A methionine lies on one strand of our target, a flexible, oily side chain with asparagine and glutamine for neighbours. The protein around it is a cupin 2 conserved barrel domain-containing protein from Cyanophyceae, and our binder is a nanobody. Every structure and outcome we discuss is a computed prediction, with no assay behind it.

Here is the target: MVQTTAIDRPFHLQLLLFNPASEQVINFEIVEYTHGQQTLYQQNVMSLGAKTELIEICDEKDVTIAVLEGYGSLTLNQEIIPLEPGRFIFIPAQMSYTLQTQTSLVFLLSRCESNLGLPEKAWAITL

Here is the starting nanobody: EVQLVESGGGVVQPGGSLRLSCVASRINVEYFKMAWYRQTPGNQRDWLATIASSGRTTYADSVKGRFTVSRDNAKNTVYLQMNSLRPEDTALYYCRDETLLYWGQGTLVTVSS

In silico complex, binder last:
């Protein structure tokens, strides 16, 4: 049996994360590591209202998206990947993606400095 | 769609001041790390200043003491106050969100001696 223990968060942030207004993009930064002025790693919880689009994002860092709640789609390299709770997606640096929500959507967004020589292939799994 | 719109650029004499504005749509600047960059012809965009969601600011050495980044969350706007302007500050100035990586279209600043 798996049990989830709730972690205390600021009350108003919990309301915003679970009830974003339509077309709103809400962000909560969990952690950022920098060296000088260069970001090495950044992790955010994002909450998007229904019918929200993030169009053609192209990141210099590797990106991981982990869907916590809601439904939508992610267009990546001519493929459309459904977004649903438990979906994990890896997007290599320099690969453009578009994200569209059907419902409100809550996900983790991680940006990590790309290692030299890594394969440039995206992948997705569902748990 | 997330958009960032810069304004406030123009022509100014050396030693003058300008305030640039970046109005955001669909994101709240309060919760995003926002930054200012500039670009001269033939060069890459240079980072100038950042305002974190916490309100902490950082600056490139070339502008520290002359430029100040700030925001007005009620107007969903990020500002760049530029004082003691020099001819080498002539550039196209951009704002950027540092999470989703959206750029504005830029606003031109010309410092003419």
């Amino acid at each position: 049996m798996v049990q989830t223990t709730a972690i205390d968060r600021p009350f108003h942030l919990q309301l915003l994360l679970f009830n974003p207004a339509s077309e709103q993009v809400i962000n909560f930064e969990i952690v950022e590591y920098t060296h000088g002025q260069q970001t090495l790693y950044q992790q955010n919880v994002m909450s998007l209202g229904a019918k929200t689009e993030l169009i053609e994002i192209c990141d210099e860092k590797d990106v991981t998206i982990a869907v916590l709640e809601g439904y939508g789609s992610l267009t990546l390299n001519q493929e459309i990947i459904p977004l649903e709770p438990g979906r994990f997606i890896f997007i290599p640096a320099q690969m453009s993606y578009t994200l569209q929500t059907q419902t409100s959507l809550v996900f983790l967004l991680s940006r990590c400095e790309s290692n030299l020589g890594l394969p440039e292939k995206a992948w997705a799994i569902t748990l | 769609e997330v958009q960032l719109v810069e304004s406030g650029g123009g022509v100014v004499q050396p030693g003058g001041s300008l305030r640039l504005s970046c109005v955001a749509s669909r994101i709240n600047v309060e919760y995003f790390k926002m930054a200012w960059y500039r670009q001269t012809p033939g060069n890459q965009r240079d980072w100038l200043a950042t305002i974190a969601s916490s309100g902490r600011t950082t600056y490139a050495d070339s502008v520290k003491g002359r430029f100040t980044v700030s925001r007005d969350n009620a107007k969903n706007t990020v500002y760049l106050q530029m004082n003691s302007l020099r001819p080498e500050d002539t550039a196209l100035y951009y704002c950027r969100d540092e999470t989703l990586l959206y750029w504005g279209q830029g606003t031109l600043v010309t410092v003419s001696s």

We number each chain sequentially, without an antibody scheme. That methionine is the target's M46, and at the outset the nanobody's F32 in CDR1 and L100 in CDR3 rest against it. All mutations are in the binder. Each design is built on, and compared with, the best one so far, which we call the template.

## Design 1: position 101

We begin in CDR3 with L to I at position 101, where the leucine lies against the target's D59 and R111. The mutation is predicted to strengthen binding, and this design becomes the template. Isoleucine keeps the same partners, while the binder's Y59 and E98 gain backbone hydrogen bonds with the target's Q37 and Q42. Branching close to the backbone may steady the loop.

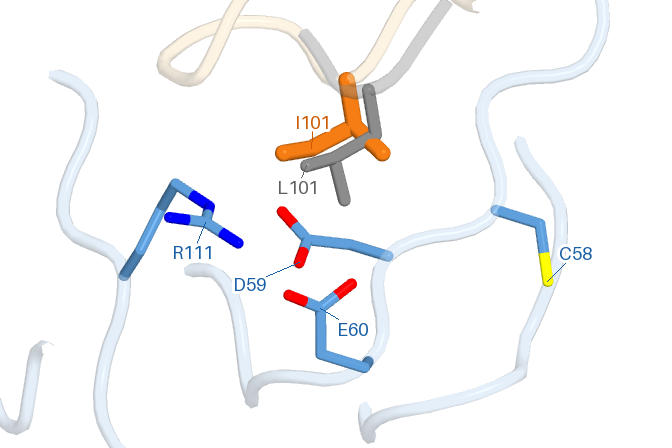
L to I at position 101 beside target D59 and R111, with the old side chain gray, the new one orange and target residues blue. Dashes in these pictures mark polar contacts in a single prediction; a bond that most other predictions lack is treated as absent in the text.

## Design 2: position 99

Next comes T to E at position 99. The threonine hydrogen-bonds to the target's Q42 and nestles against N44 and M46. Binding is predicted to weaken sharply, and the nanobody can no longer be placed reliably. A long, charged side chain probably fits poorly where a small, neutral one supplies both packing and a hydrogen bond.

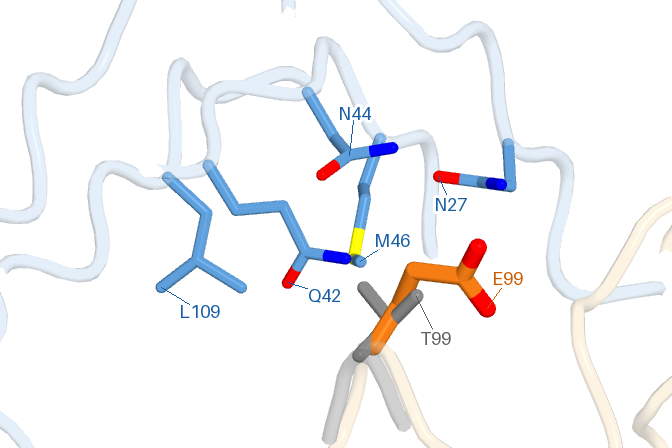
T to E at position 99, near target Q42, N44 and M46.

## Design 3: positions 56, 96 and 100

Here we combine R to E at position 56, R to M at position 96 and L to A at position 100. The binder's R56 has no lasting partner, R96 forms a salt bridge with target E60 while sitting near target R111, and L100 touches target M46 and L54. The combination is predicted to weaken binding greatly, leaving no trustworthy pose. Losing the salt bridge or the hydrophobic bulk could be responsible, but we cannot separate the mutations.

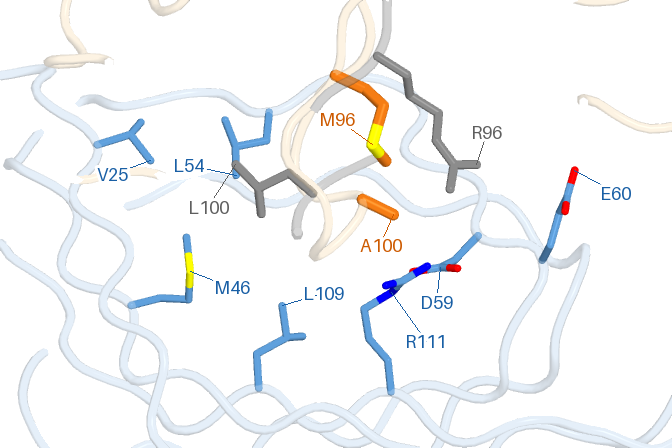
L to A at position 100 and R to M at position 96, with target M46, L54, E60 and R111.

## Design 4: positions 33, 53 and 99

Now take K to N at position 33, S to D at position 53 and T to D at position 99. The lysine pairs with target E32, the serine hydrogen-bonds to target R9, and the threonine meets target Q42, N44 and M46. We see a steep fall in predicted binding, with the docking uncertain. An acid at 99 echoes design 2, though the other mutations may contribute.

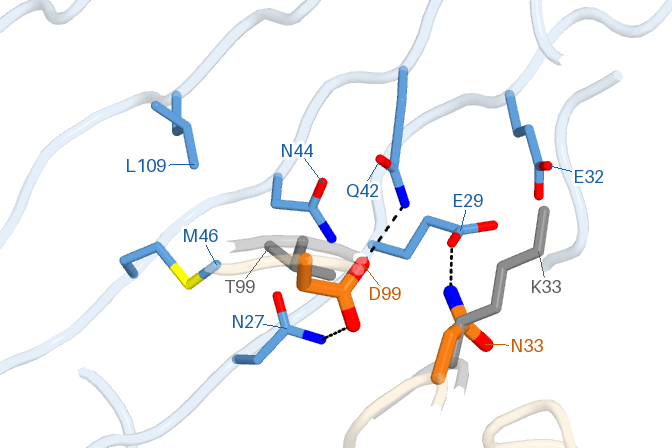
T to D at position 99 and K to N at position 33, with target E32, Q42, N44 and M46.

## Design 5: positions 26, 32 and 100

This design has R to Y at position 26, F to M at position 32 and L to G at position 100. The arginine touches target E23 and hydrogen-bonds to the backbone of E23 and V25. The phenylalanine rests on target N27 and M46, the leucine on M46 and L54. Together, the mutations are predicted to weaken binding severely, and no dependable complex emerges. Stripping cover from M46 is a plausible cause, though no single mutation can be blamed.

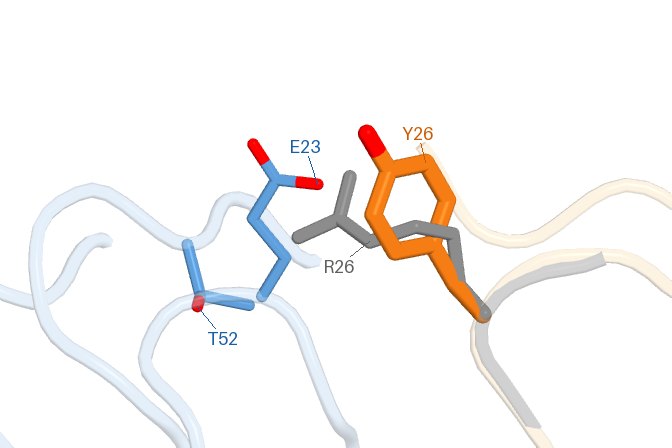
R to Y at position 26, overlaid on the template's pose, near target E23 and T52.

## Design 6: position 32

Consider F to Y at position 32, adding a hydroxyl to the ring that lies on target N27 and M46. This is predicted to weaken binding. Tyrosine keeps those contacts and adds a hydrogen bond to the backbone of target V25. Perhaps that bond fails to repay the cost of taking the hydroxyl out of water.

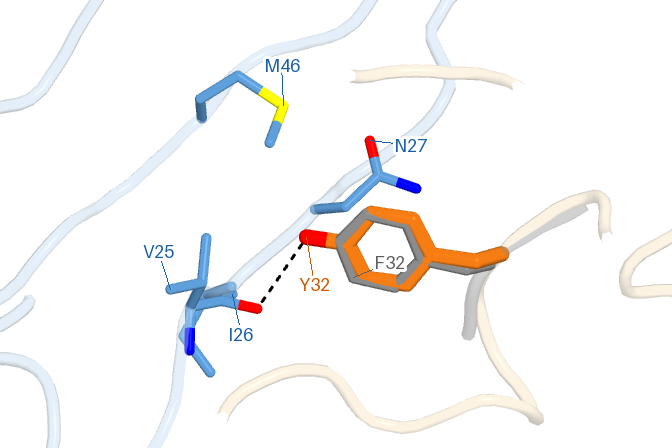
F to Y at position 32, beside target V25, N27 and M46.

## Design 7: position 59

In CDR2 we have Y to M at position 59, whose link to target Q37 is a backbone hydrogen bond. Predicted binding is essentially unchanged, so we keep the template. Methionine only grazes Q37, suggesting that this contact contributes little.

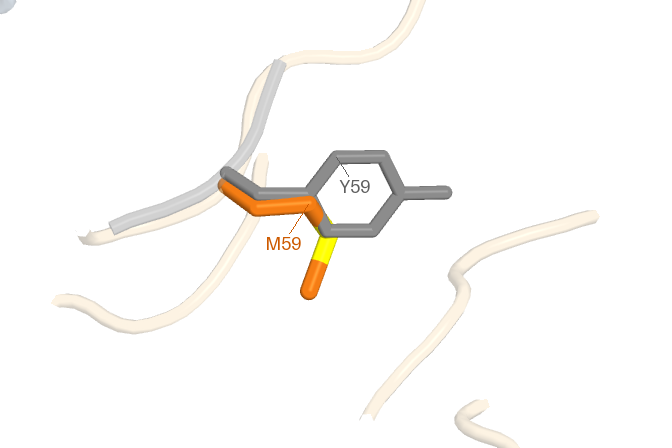
Y to M at position 59, with no target residue near enough to draw.

## Design 8: position 32

With F to W at position 32, we enlarge the ring that covers target N27 and M46. Binding is predicted to stay about level, and the template stands. Tryptophan also reaches target V25, while the binder's I27 loses its packing there. There seems to be room for a larger ring, with one contact traded for another.

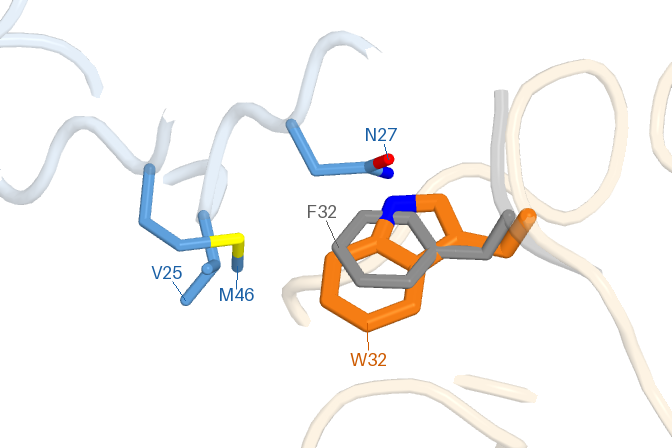
F to W at position 32, with target V25, N27 and M46.

## Design 9: position 100

Back in CDR3, we try L to I at position 100, where leucine contacts target M46 and L54. The swap is predicted to strengthen binding, giving us a new template with isoleucine at both 100 and 101. The new side chain holds on to M46 and L54 and also touches target I57. Its shape probably matches this hydrophobic patch better at the same volume.

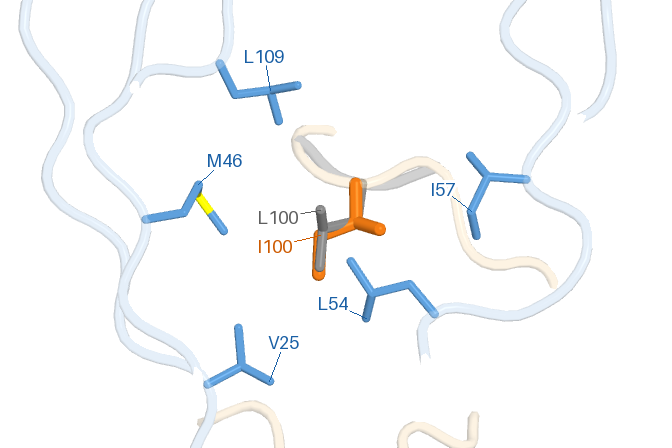
L to I at position 100, among target M46, L54 and I57.

## Design 10: position 102

The next mutation is Y to V at position 102, whose ring leans on target L54 and I57. It makes little difference to predicted binding, and we leave it aside. Valine just brushes I57, and the binder's I100 slips off that residue too. The ring appears dispensable despite its contacts.

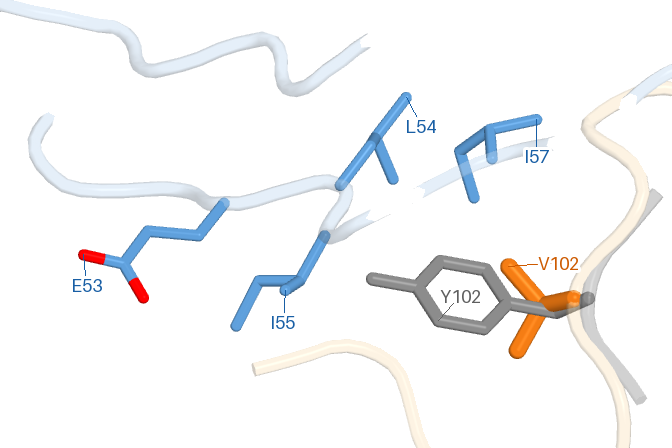
Y to V at position 102, near target L54 and I57.

## Design 11: position 101

What about I to Q at position 101, where isoleucine sits against target D59 and R111? Glutamine is predicted to weaken binding drastically, and the pose becomes unreliable. Charged neighbours evidently do not guarantee that a polar residue fits. The binder may instead be using the hydrocarbon portions of those side chains.

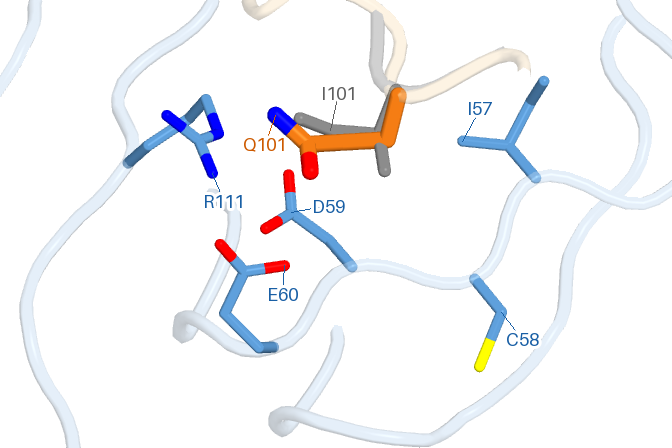
I to Q at position 101, beside target D59 and R111.

## Design 12: position 101

I to L at position 101 restores the starting residue, replacing the isoleucine that touches target D59 and R111. The prediction is much weaker binding. Leucine reaches both partners, but the binder's E98 loses its backbone hydrogen bond with target Q42, and I100 leaves target I57. As in design 1, the position of the branch seems to affect the surrounding loop.

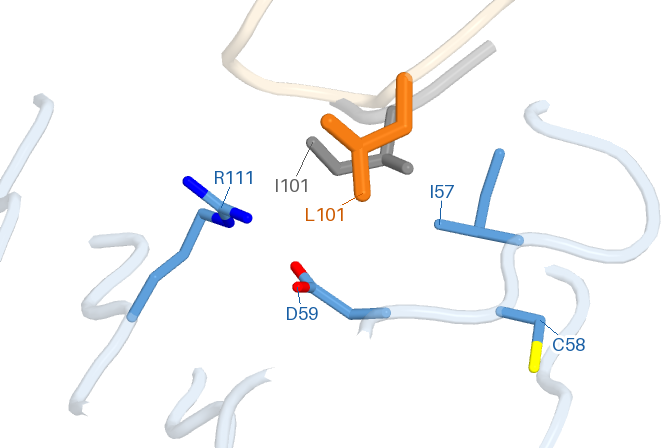
I to L at position 101, with target I57, D59 and R111.

## Design 13: position 101

I to M at position 101 puts an unbranched chain in place of the isoleucine on target D59 and R111. This too is predicted to weaken binding greatly. Methionine retains only D59, and the bond between binder E98 and target Q42 again disappears. Hydrophobicity alone looks insufficient, since isoleucine's compact, beta-branched shape is what all these substitutes lack.

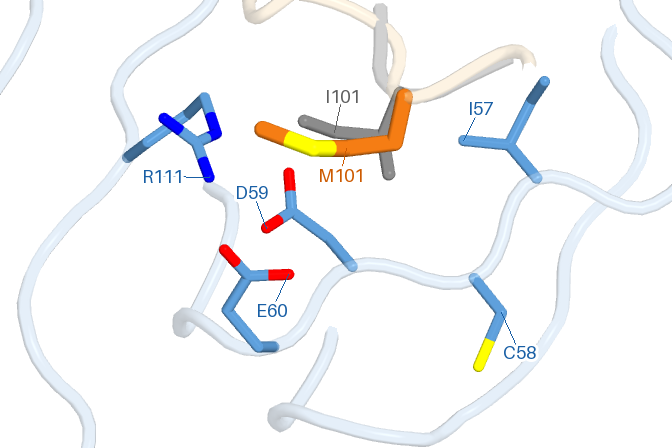
I to M at position 101, near target D59 and R111.

## Design 14: position 27

In CDR1 we make I to R at position 27. The isoleucine presses against target V25 and has a backbone hydrogen bond with Q24. Here binding is predicted to weaken. Arginine scarcely reaches V25, and the binder's Y102 lifts away from target L54 and I57, although I101 gains contact with target C58. A charged chain is probably a poor cover for the valine.

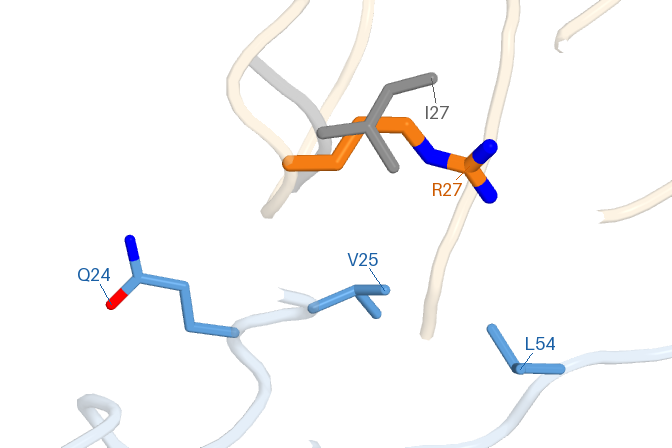
I to R at position 27, with target Q24, V25 and L54.

## Design 15: positions 32, 96 and 102

We now combine F to V at position 32, R to K at position 96 and Y to W at position 102. In this template, F32 covers target V25, N27 and M46, R96 pairs with target E60, and Y102 touches target L54 and I57. Predicted binding drops heavily, with no credible placement of the nanobody. Lysine preserves the charge, so the size changes are suspects, but this design cannot single one out.

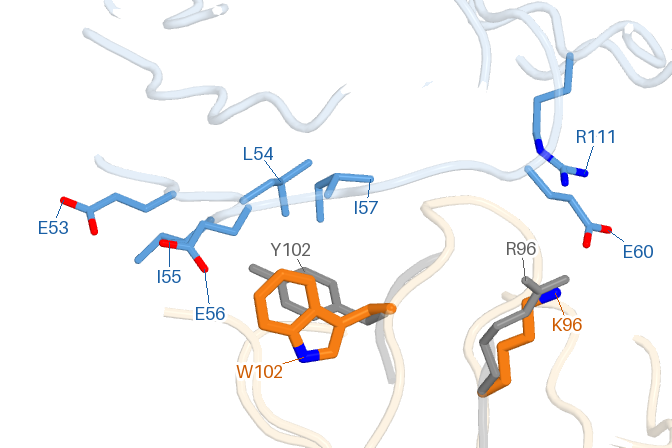
Y to W at position 102 and R to K at position 96, near target L54, I57, E60 and R111.

## Design 16: position 32

Now F to V at position 32 comes alone, removing the ring from target V25, N27 and M46. Even by itself, it is predicted to weaken binding substantially. Valine touches only N27, and the binder's Y31 loses its backbone hydrogen bond there. Valine is probably too short to span the patch, which could account for much of design 15.

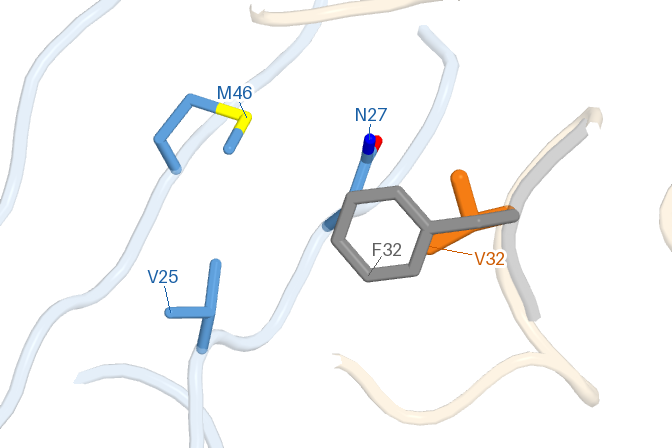
F to V at position 32, beside target V25, N27 and M46.

## Design 17: positions 26, 27 and 53

Here are R to T at position 26, I to V at position 27 and S to F at position 53. The arginine hydrogen-bonds to target T52 and the backbone of E23 and V25. The isoleucine meets target Q24 and V25, and the serine now has no regular partner. The set is predicted to weaken binding by a wide margin. Threonine touches Q24 and V25 without those hydrogen bonds, valine hardly meets V25, and phenylalanine finds target R9. A looser CDR1 is a likely explanation, though the effects are entangled.

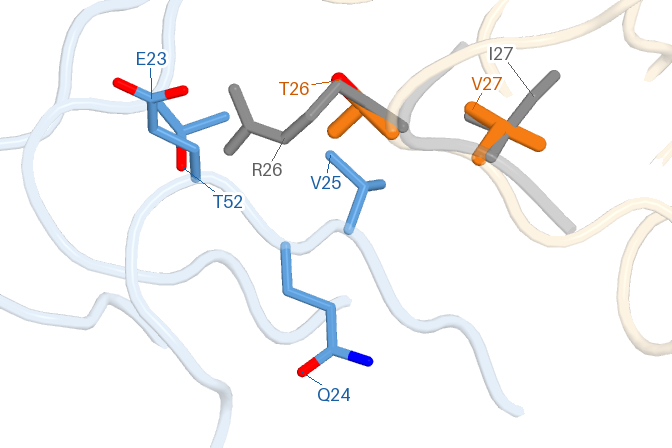
R to T at position 26 and I to V at position 27, with target E23, Q24, V25 and T52.

## Design 18: positions 28, 52 and 102

This design brings N to V at position 28, A to S at position 52 and Y to V at position 102. The asparagine only skims target Q24, the alanine has no consistent contact, and the tyrosine rests on target L54 and I57. The trio is predicted to strengthen binding, and all three mutations enter the template.

The binder's V28 lies against target Q24 and I26 and pairs its backbone with V25, while Y31 and F32 also gain contact with I26. The new serine stays unengaged, and V102, neutral alone in design 10, again just brushes I57. Valine's preference for strand geometry makes position 28 the likeliest source, although it is never tested alone.

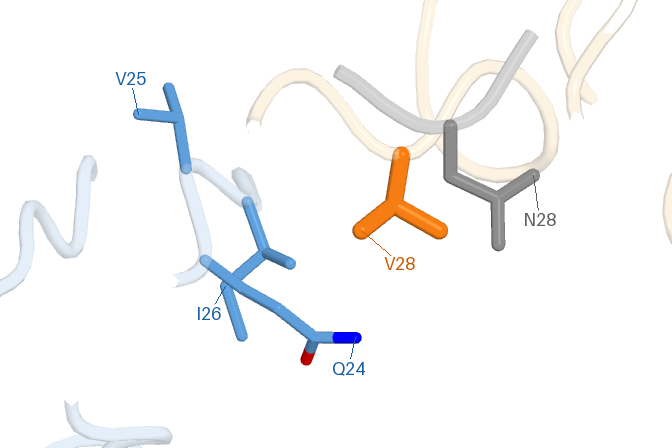
N to V at position 28, alongside target Q24, V25 and I26.

## Design 19: position 100

Take I to F at position 100, where isoleucine contacts target M46, L54 and I57. The larger residue is predicted to weaken binding considerably. Phenylalanine leaves I57 and spreads across target V25, M46, L48, L54, F107 and L109. Meanwhile, the binder's V28 loses its backbone pairing with V25, and both V28 and Y31 lose target I26. The ring may win its contacts by displacing CDR1.

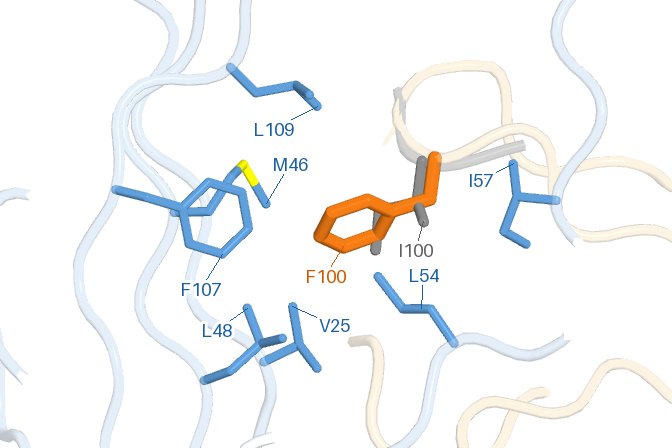
I to F at position 100, among target V25, M46, L48, L54, I57, F107 and L109.

## What this target wants

The best overall is design 18, with a confidently modelled interface and far stronger predicted binding than the start. It carries V28, S52, I100, I101 and V102.

Its sequence is: EVQLVESGGGVVQPGGSLRLSCVASRIVVEYFKMAWYRQTPGNQRDWLATISSSGRTTYADSVKGRFTVSRDNAKNTVYLQMNSLRPEDTALYYCRDETIIVWGQGTLVTVSS

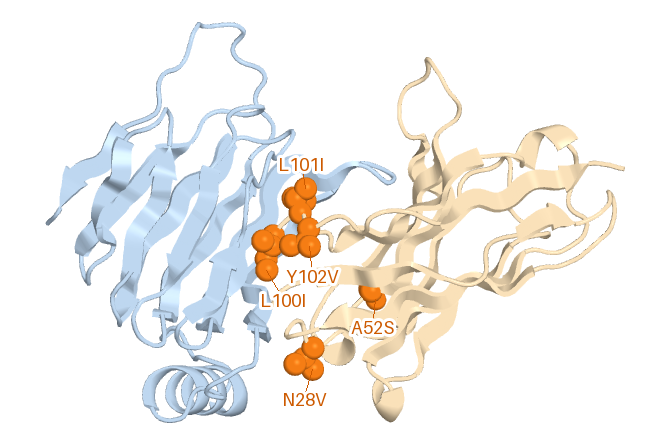
The final complex, with the target pale blue, the binder pale orange and the changed side chains as orange spheres.

The predictions favor a binder that covers the target's M46 with both CDR1 and CDR3. In CDR1, they favor phenylalanine or tryptophan at 32 and a hydrophobic isoleucine at 27, against target V25. R26 and V28 pair with the backbone of that strand, though the evidence for both comes from combined mutations.

In CDR3, they favor a small, neutral threonine at 99 beside target Q42, isoleucine at 100 on M46, L54 and I57, and isoleucine at 101 against D59 and R111. The salt bridges from binder K33 to target E32 and binder R96 to target E60 persist, but neither residue is tested alone. Positions 59 and 102 appear more forgiving.

The predictions argue against an acid at 99, arginine at 27, valine or tyrosine at 32, phenylalanine at 100, and leucine, methionine or glutamine at 101. Above all, they favor side chains shaped to let both loops sit on the target together, even over ones that touch more of it.